The target is a helicase from Gammaproteobacteria, or possibly one domain of it.

Target sequence: MKFKLLLWALGFMMKRASRKNPTFQKTLEGQDLTFQLSSKDGVARHYIVKGKQVYPVAGTTTEPTFELSFSSATKGFEILTAKNTQEAFMRGVQEQNIVATGDLSKVMWFQTMTRAMKG

Starting minibinder sequence: DDDDDGGFLDNLFDRLYNLVEDLALAKSAGDRELQDRILARIREAADDPRSRRRFRFFVRFAERIRAQQ

Co-folded model of the target and the binder:
Amino acid sequence: MKFKLLLWALGFMMKRASRKNPTFQKTLEGQDLTFQLSSKDGVARHYIVKGKQVYPVAGTTTEPTFELSFSSATKGFEILTAKNTQEAFMRGVQEQNIVATGDLSKVMWFQTMTRAMKG
Amino acid sequence: DDDDDGGFLDNLFDRLYNLVEDLALAKSAGDRELQDRILARIREAADDPRSRRRFRFFVRFAERIRAQQ
Repeated sequence: MKFKLLLWALGFMMKRASRKNPTFQKTLEGQDLTFQLSSKDGVARHYIVKGKQVYPVAGTTTEPTFELSFSSATKGFEILTAKNTQEAFMRGVQEQNIVATGDLSKVMWFQTMTRAMKG
Repeated sequence: DDDDDGGFLDNLFDRLYNLVEDLALAKSAGDRELQDRILARIREAADDPRSRRRFRFFVRFAERIRAQQ
């Protein structure tokens, strides 16, 4: 439940930031991609990024540009709400609590984007 | 005193993270020579004897980015 709500809230925050946060708006320049956040226990949401806007969509898509798959919804919530998100992300990948697939360069873009949103 | 490595490790983490971000940008730009130069810098920075094991993962992750088509 917490992770599903978090993925919804993340979509809301990105949409708001695309209108109101200049630093976040810069991270969207030139981006045309879809990314997916999911957990192995069945929570999923994907996000369409184009035209300097973010369109959150419930559920899965078949070929996202990249996906972050968390080992569980609990781990996904812990990692995405950690105080040091850069460290939590890298440790999560190292420990296989996150499986990153697709375009890994865009996974790094995602980290930059989320840092701009929270900053 | 300074045998607390918190500042050194934090600074090295930030440097490595920024280099991986630069590698990702070079990858997106299709600049293979720049990717190789940045990867070499990541390997050098991660090869500090005080922290080599702790940050070996950065090298592995950077290598995955470089290898992707």

All structures and effects on binding described here are a model's predictions, plausible but not measured.

Trial 1 makes E21→D + F57→N in the binder. E21, on helix 1, forms a salt bridge with target R115, while F57, on helix 3, rests against target M90 and Q94. The predicted effect is strongly negative, and the model cannot place the variant with confidence. Aspartate keeps the charge but shortens its reach, and asparagine takes away a nonpolar ring. Either change could be responsible, and the starting sequence remains the working design.

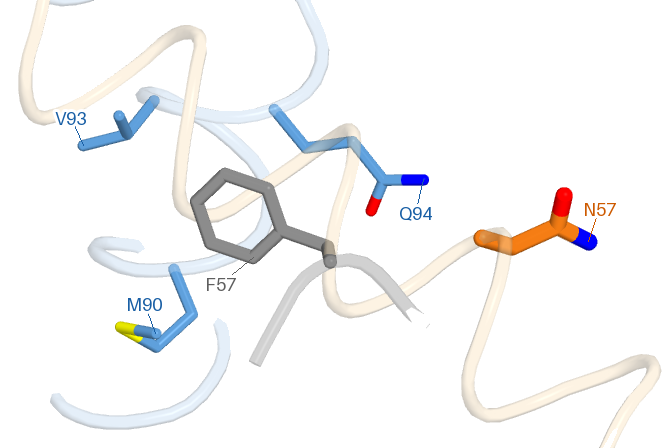
F57→N laid onto the earlier pose near target M90, V93 and Q94, with the old side chain gray, the new one orange and target residues blue. These views use one predicted model apiece and draw its polar contacts as dashes; the text goes by what most predictions agree on, which may be fewer bonds.

Trial 2 combines D14→L + Y17→N + E21→Q + F61→W. D14 has no steady partner and E21 pairs with target R115. Y17 lies against target Q86, M90, M108 and Q111, and F61 against M90, V93 and M108. The variant ranks far lower, with no reliable binding mode. Shrinking Y17 may leave a gap while enlarging F61 crowds the same methionines, though the substitutions cannot be judged separately.

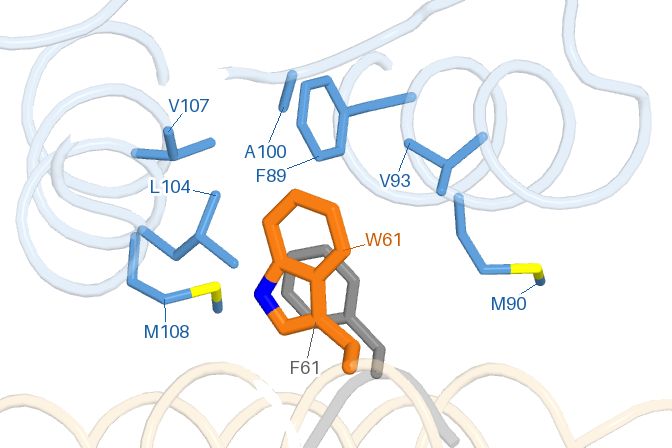
F61→W among target F89, M90, V93, L104 and M108.

Trial 3 tests A24→N + F57→K + F58→L + I65→V. A24 sits against target S105 and M108, both phenylalanines touch target M90, F57 also meets Q94, and I65 contacts L104. This set is predicted to be severely damaging, and its placement is uncertain. Putting polar groups where nonpolar ones were packed, at binder positions 24 and 57, is one possible cause.

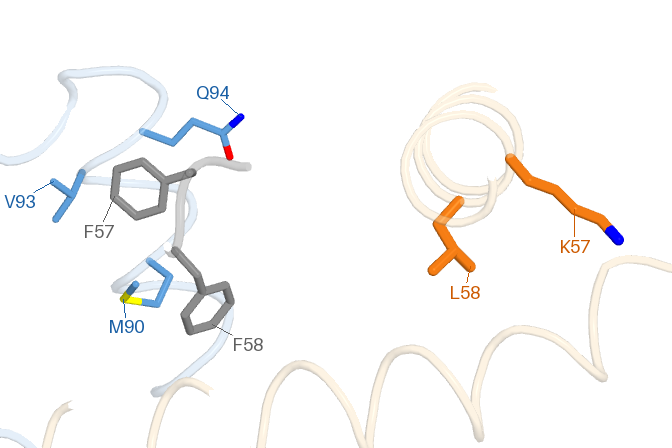
F58→L and F57→K laid onto the earlier pose beside target M90, V93 and Q94.

In trial 4 the substitutions are A24→I + K27→R + F57→L + R64→N. A24 and K27 both touch target S105, with A24 also meeting M108, and F57 covers target M90 and Q94. R64 hydrogen-bonds to the backbone of target A100 and leans on L104. The change is computed to be very unfavorable, and no dependable complex emerges. Isoleucine may be too bulky to replace alanine, and asparagine is probably too short to reach the backbone as arginine does.

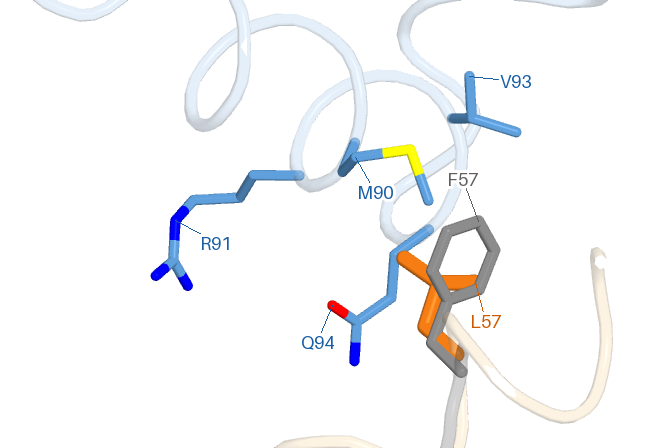
F57→L laid onto the earlier pose near target M90, R91, V93 and Q94.

Trial 5 brings F13→M + A24→V + F57→Y + I65→R. F13, on helix 1, lies across target Q86, E87 and M90. The others touch target S105 and M108 (A24), M90 and Q94 (F57), and L104 (I65). Together they are expected to reduce affinity sharply, and the model settles on no clear arrangement. A charge beside the target's leucine could be costly, but so could any of the changes in shape.

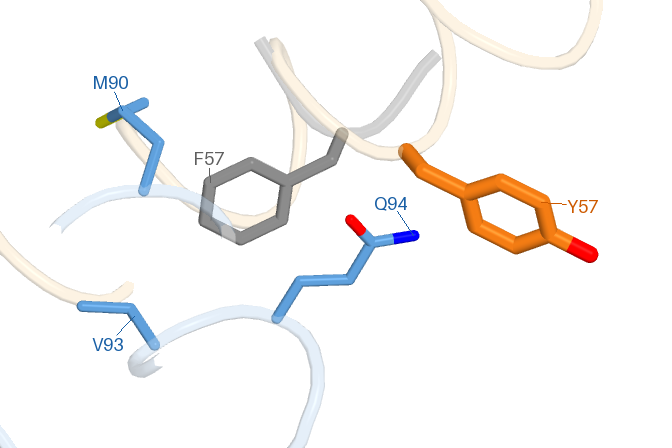
F57→Y laid onto the earlier pose next to target M90, V93 and Q94.

Trial 6 pairs F13→N + S28→D. The F13 ring covers target Q86, E87 and M90, and S28 hydrogen-bonds to target S105. The design ranks much lower and cannot be positioned reliably. Asparagine offers little of a phenyl ring's broad nonpolar surface, which makes it the likelier culprit, although this pair alone cannot show that.

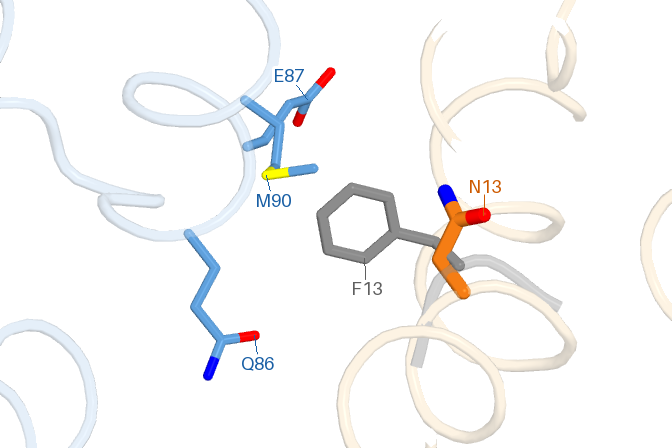
F13→N laid onto the earlier pose by target Q86, E87 and M90.

Trial 7 changes neighbors on helix 3, R64→K + I65→T. Both original residues touch target L104, and R64 also bonds to the backbone of target A100. The predicted effect is heavily negative, with no trustworthy pose. Lysine keeps the charge but lacks arginine's spread of hydrogen-bond donors, and threonine is smaller and more polar than isoleucine. Both could loosen the hold around L104.

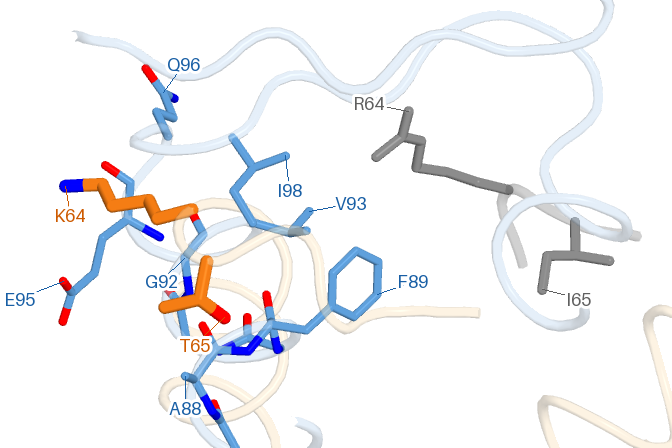
R64→K and I65→T laid onto the earlier pose, with target residues including F89, M90 and V93.

Trial 8 is a single substitution, A24→V, where the alanine's methyl group meets target S105 and M108. It is predicted to be highly damaging, leaving the binder without a convincing placement. The likely explanation is that helix 1 comes too close to the target here to admit a branched side chain. This also fits the earlier variants with asparagine, isoleucine or valine at this position, all larger than alanine.

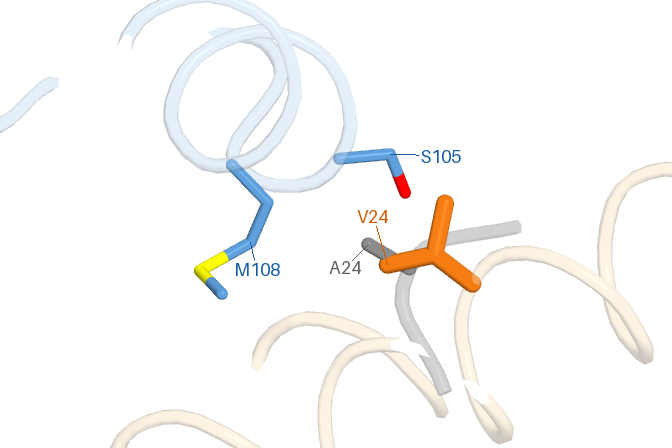
A24→V beside target S105 and M108.

Trial 9 makes E21→V + K27→I + F57→Y + F58→K. E21 pairs with target R115, K27 touches target S105, and the phenylalanines lie on target M90, with F57 extending to Q94. The combination is computed to be strongly unfavorable, and the binding mode is unresolved. Lysine may suit the methionine surface poorly, and branched valine and isoleucine are weaker helix formers than the residues they replace, but no cause is isolated.

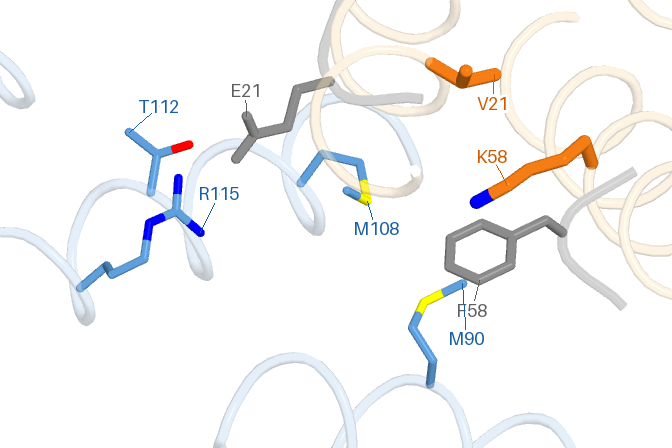
E21→V and F58→K laid onto the earlier pose near target M90, M108, T112 and R115.

Trial 10 tries V20→I on helix 1, where the valine touches target M108. The substitution is expected to enhance affinity, and the variant becomes the working design. I20 still packs against M108, and later models of it also show contact with target M90. Its extra carbon probably fills a little spare room near these methionines while keeping valine's branched, nonpolar character.

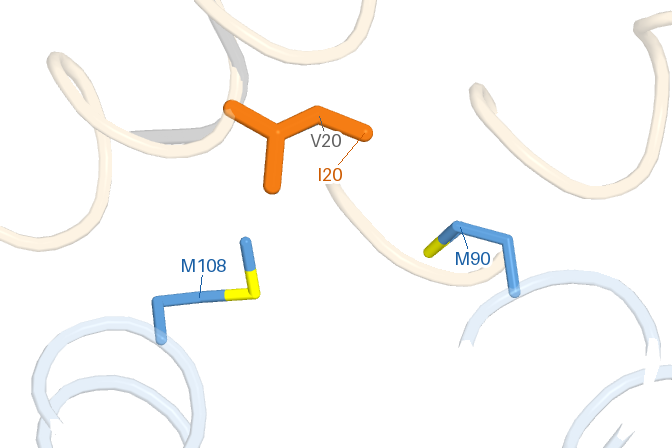
V20→I next to target M90 and M108.

Trial 11 introduces E21→W + S28→Q. In the working design, E21 hydrogen-bonds to target T112 as well as pairing with R115, and S28 bonds to target S105. The result ranks far lower, and the model finds no credible fit. Both replacements are larger, so a rigid indole or a longer amide may be hard to accommodate along helix 1.

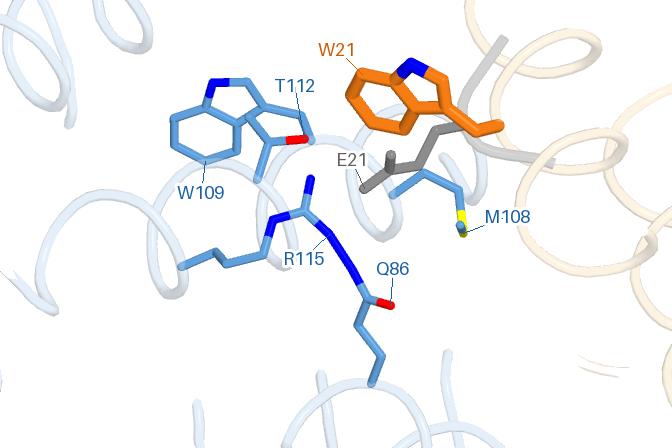
E21→W among target M108, W109, T112 and R115.

Trial 12 consists of D3→N + Y17→W + S28→N + R64→K. D3 lies near the like-charged target E87, and Y17 contacts target Q86, M90, M108 and Q111. S28 bonds to target S105, while R64 bonds to the A100 backbone and touches L104. The predicted effect is strongly negative. N3 has no steady contact, W17 keeps the tyrosine's partners and adds target F89, and N28 preserves the S105 bond. K64 still touches L104 but loses the backbone bond. That loss, or strain from the larger ring, may outweigh the added packing.

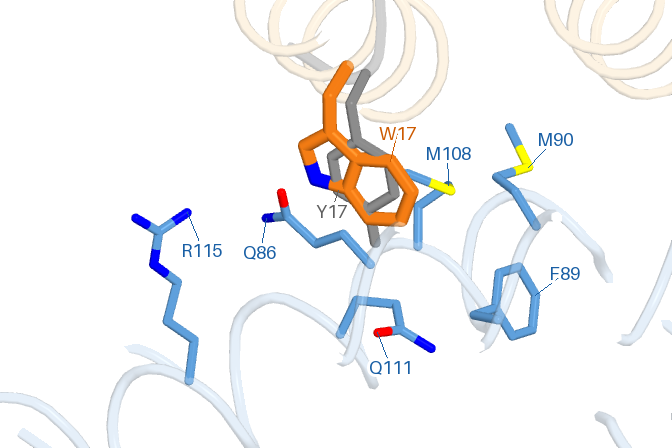
Y17→W amid target Q86, F89, M90, M108 and Q111.

Trial 13 is R41→Q + F58→L. R41, on helix 2, has no steady contact with the target, and F58 rests on target M90. The pair is predicted to be advantageous and is carried into the working design. Q41 also stays clear of the target, L58 keeps the M90 contact, and binder F57 loses a contact it had been making with target V93. These contacts do not explain the gain, but they suggest that position 58 needs no aromatic ring.

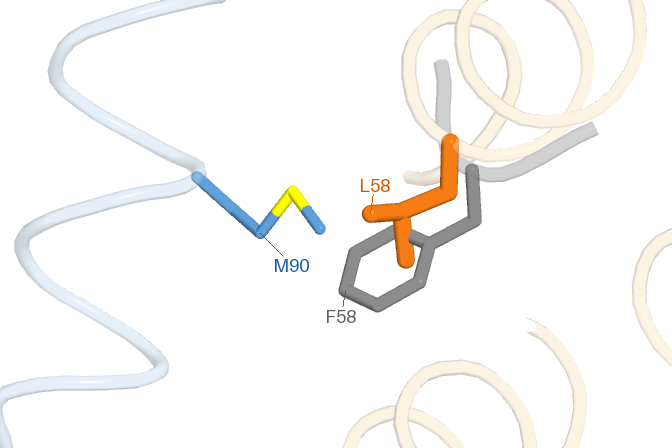
F58→L against target M90.

Trial 14 applies D3→E + G7→R + E21→M + L58→M. Neither D3 nor G7 has a steady partner in the current model, E21 forms its salt bridge with target R115, and L58 touches target M90. The variant ranks higher and becomes the working design. E3 and R7 make no steady contacts, and M58 stays on M90. M21 gives up the salt bridge to pack against target M108 and T112, and binder Y17 gains a hydrogen bond to target Q111. A flexible nonpolar chain at 21 may extend the packed surface, and replacing glycine may steady helix 1. The credit cannot be divided, but the salt bridge appears dispensable.

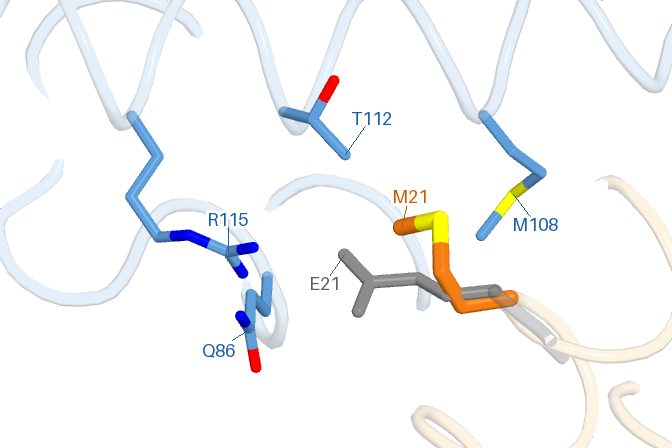
E21→M near target Q86, M108, T112 and R115.

Trial 15 tests I65→F alone, at a helix 3 position that contacts target L104. It is expected to reduce affinity greatly, and the pose becomes uncertain. Since phenylalanine is also nonpolar, shape is the probable problem. Variants carrying valine, threonine or arginine here ranked far lower too, although each had other substitutions.

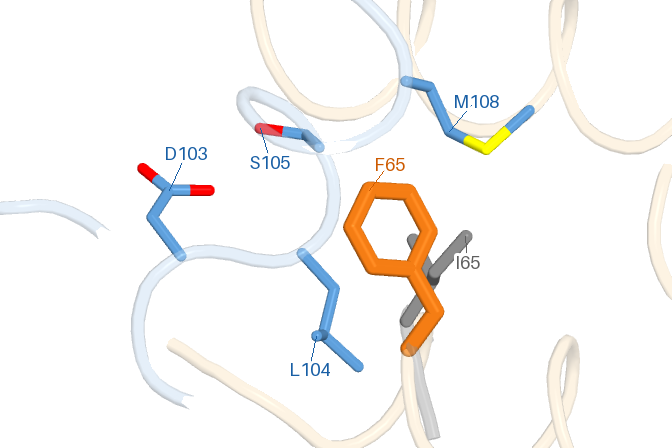
I65→F laid onto the earlier pose by target D103, L104, S105 and M108.

Trial 16 combines F13→W + S28→D + F61→Y + Q68→D. F13 touches target Q86, E87 and M90, S28 bonds to target S105, and F61 now lies against target F89, M90 and M108. Q68, in the binder's tail, hydrogen-bonds to the backbone of target G102 and L104 and packs against L104. The set is computed to be very unfavorable. W13 keeps the same partners, and D28 adds a salt bridge with target K106 to the S105 bond. However, Y61 loses M90, and D68 loses the glutamine's contacts while sitting near target D103. Aspartate cannot donate hydrogen bonds as an amide can, so lost bonds and charge repulsion are plausible causes, along with poorer packing at 61.

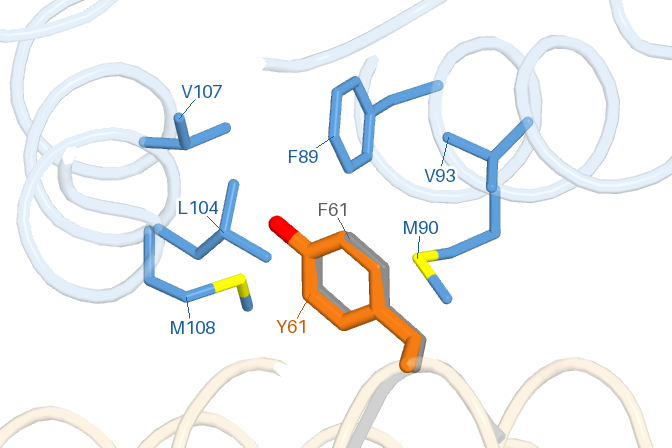
F61→Y among target F89, M90, V93, L104 and M108.

Trial 17 makes only F13→H, replacing the ring that spans target Q86, E87 and M90. The design ranks lower. H13 retains E87 but no longer reaches Q86 or M90. A smaller, more polar ring seems to cover this patch less well, which is consistent with the poor prediction for the earlier asparagine variant.

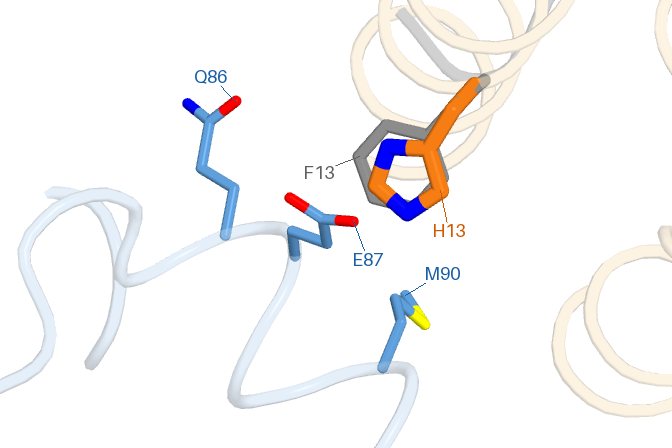
F13→H beside target Q86, E87 and M90.

Trial 18 examines I20→F, where isoleucine nestles against target M90 and M108. The change is predicted to be severely damaging, and the binder no longer has a well-defined position. Taken with the gain from valine to isoleucine, this suggests a space with room for one more carbon but not for a phenyl ring.

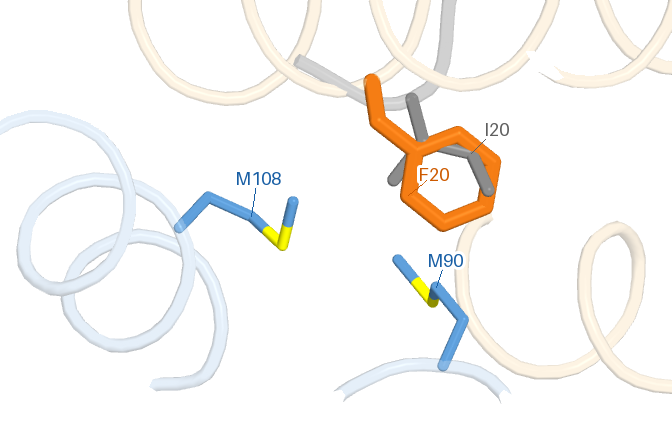
I20→F next to target M90 and M108.

Trial 19 isolates S28→D, at the serine that hydrogen-bonds to target S105. It is predicted to be tolerated, ranking about the same, and the working design is left unchanged. D28 keeps the bond and forms a salt bridge with target K106, while binder K27 gains one with target D103. D28 also lies near the like-charged D103, which may cancel the benefit. The large losses in trials 6 and 16 therefore probably come from their other substitutions.

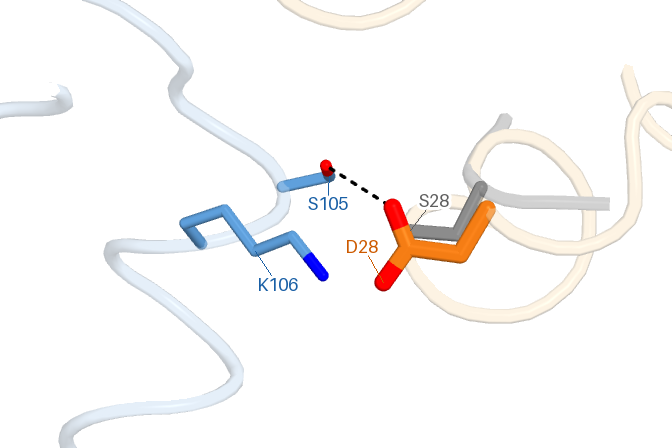
S28→D by target S105 and K106.

The best design overall is the one from trial 14, which ranks far higher than the start and has a confidently predicted interface. It carries D3→E + G7→R + V20→I + E21→M + R41→Q + F58→M.

Final sequence: DDEDDGRFLDNLFDRLYNLIMDLALAKSAGDRELQDRILAQIREAADDPRSRRRFRFMVRFAERIRAQQ

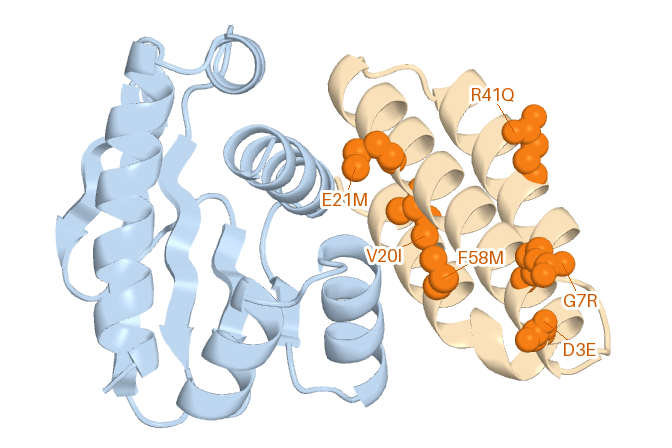
The whole final complex, with the target pale blue, the binder pale orange and side chains that differ from the start as orange spheres.

The predictions favor a binder that fits nonpolar side chains from helices 1 and 3 closely around target M90, M108 and L104. On helix 1, they favor phenylalanine at 13, a medium-sized isoleucine at 20 and a small alanine at 24, each supported by a single substitution. Tyrosine at 17 supplies both packing and a bond to target Q111, and methionine at 21 can stand in for the salt bridge. Position 28 accepts serine or aspartate as a partner for target S105, which K27 also touches.

On helix 3, the favored designs keep phenylalanine at 57 and 61, a nonpolar residue such as leucine or methionine at 58, and isoleucine at 65. R64 and Q68 add hydrogen bonds to the target backbone at A100, G102 and L104. Apart from I65, the evidence for these positions comes only from combined substitutions.

The predictions argue against extra bulk at 20, 24 and 65 and against a smaller polar residue at 13. More tentatively, they disfavor giving up the backbone bonds or placing an acid at 68 beside target D103. Added salt bridges bring no clear predicted gain, whereas a small adjustment of nonpolar fit does.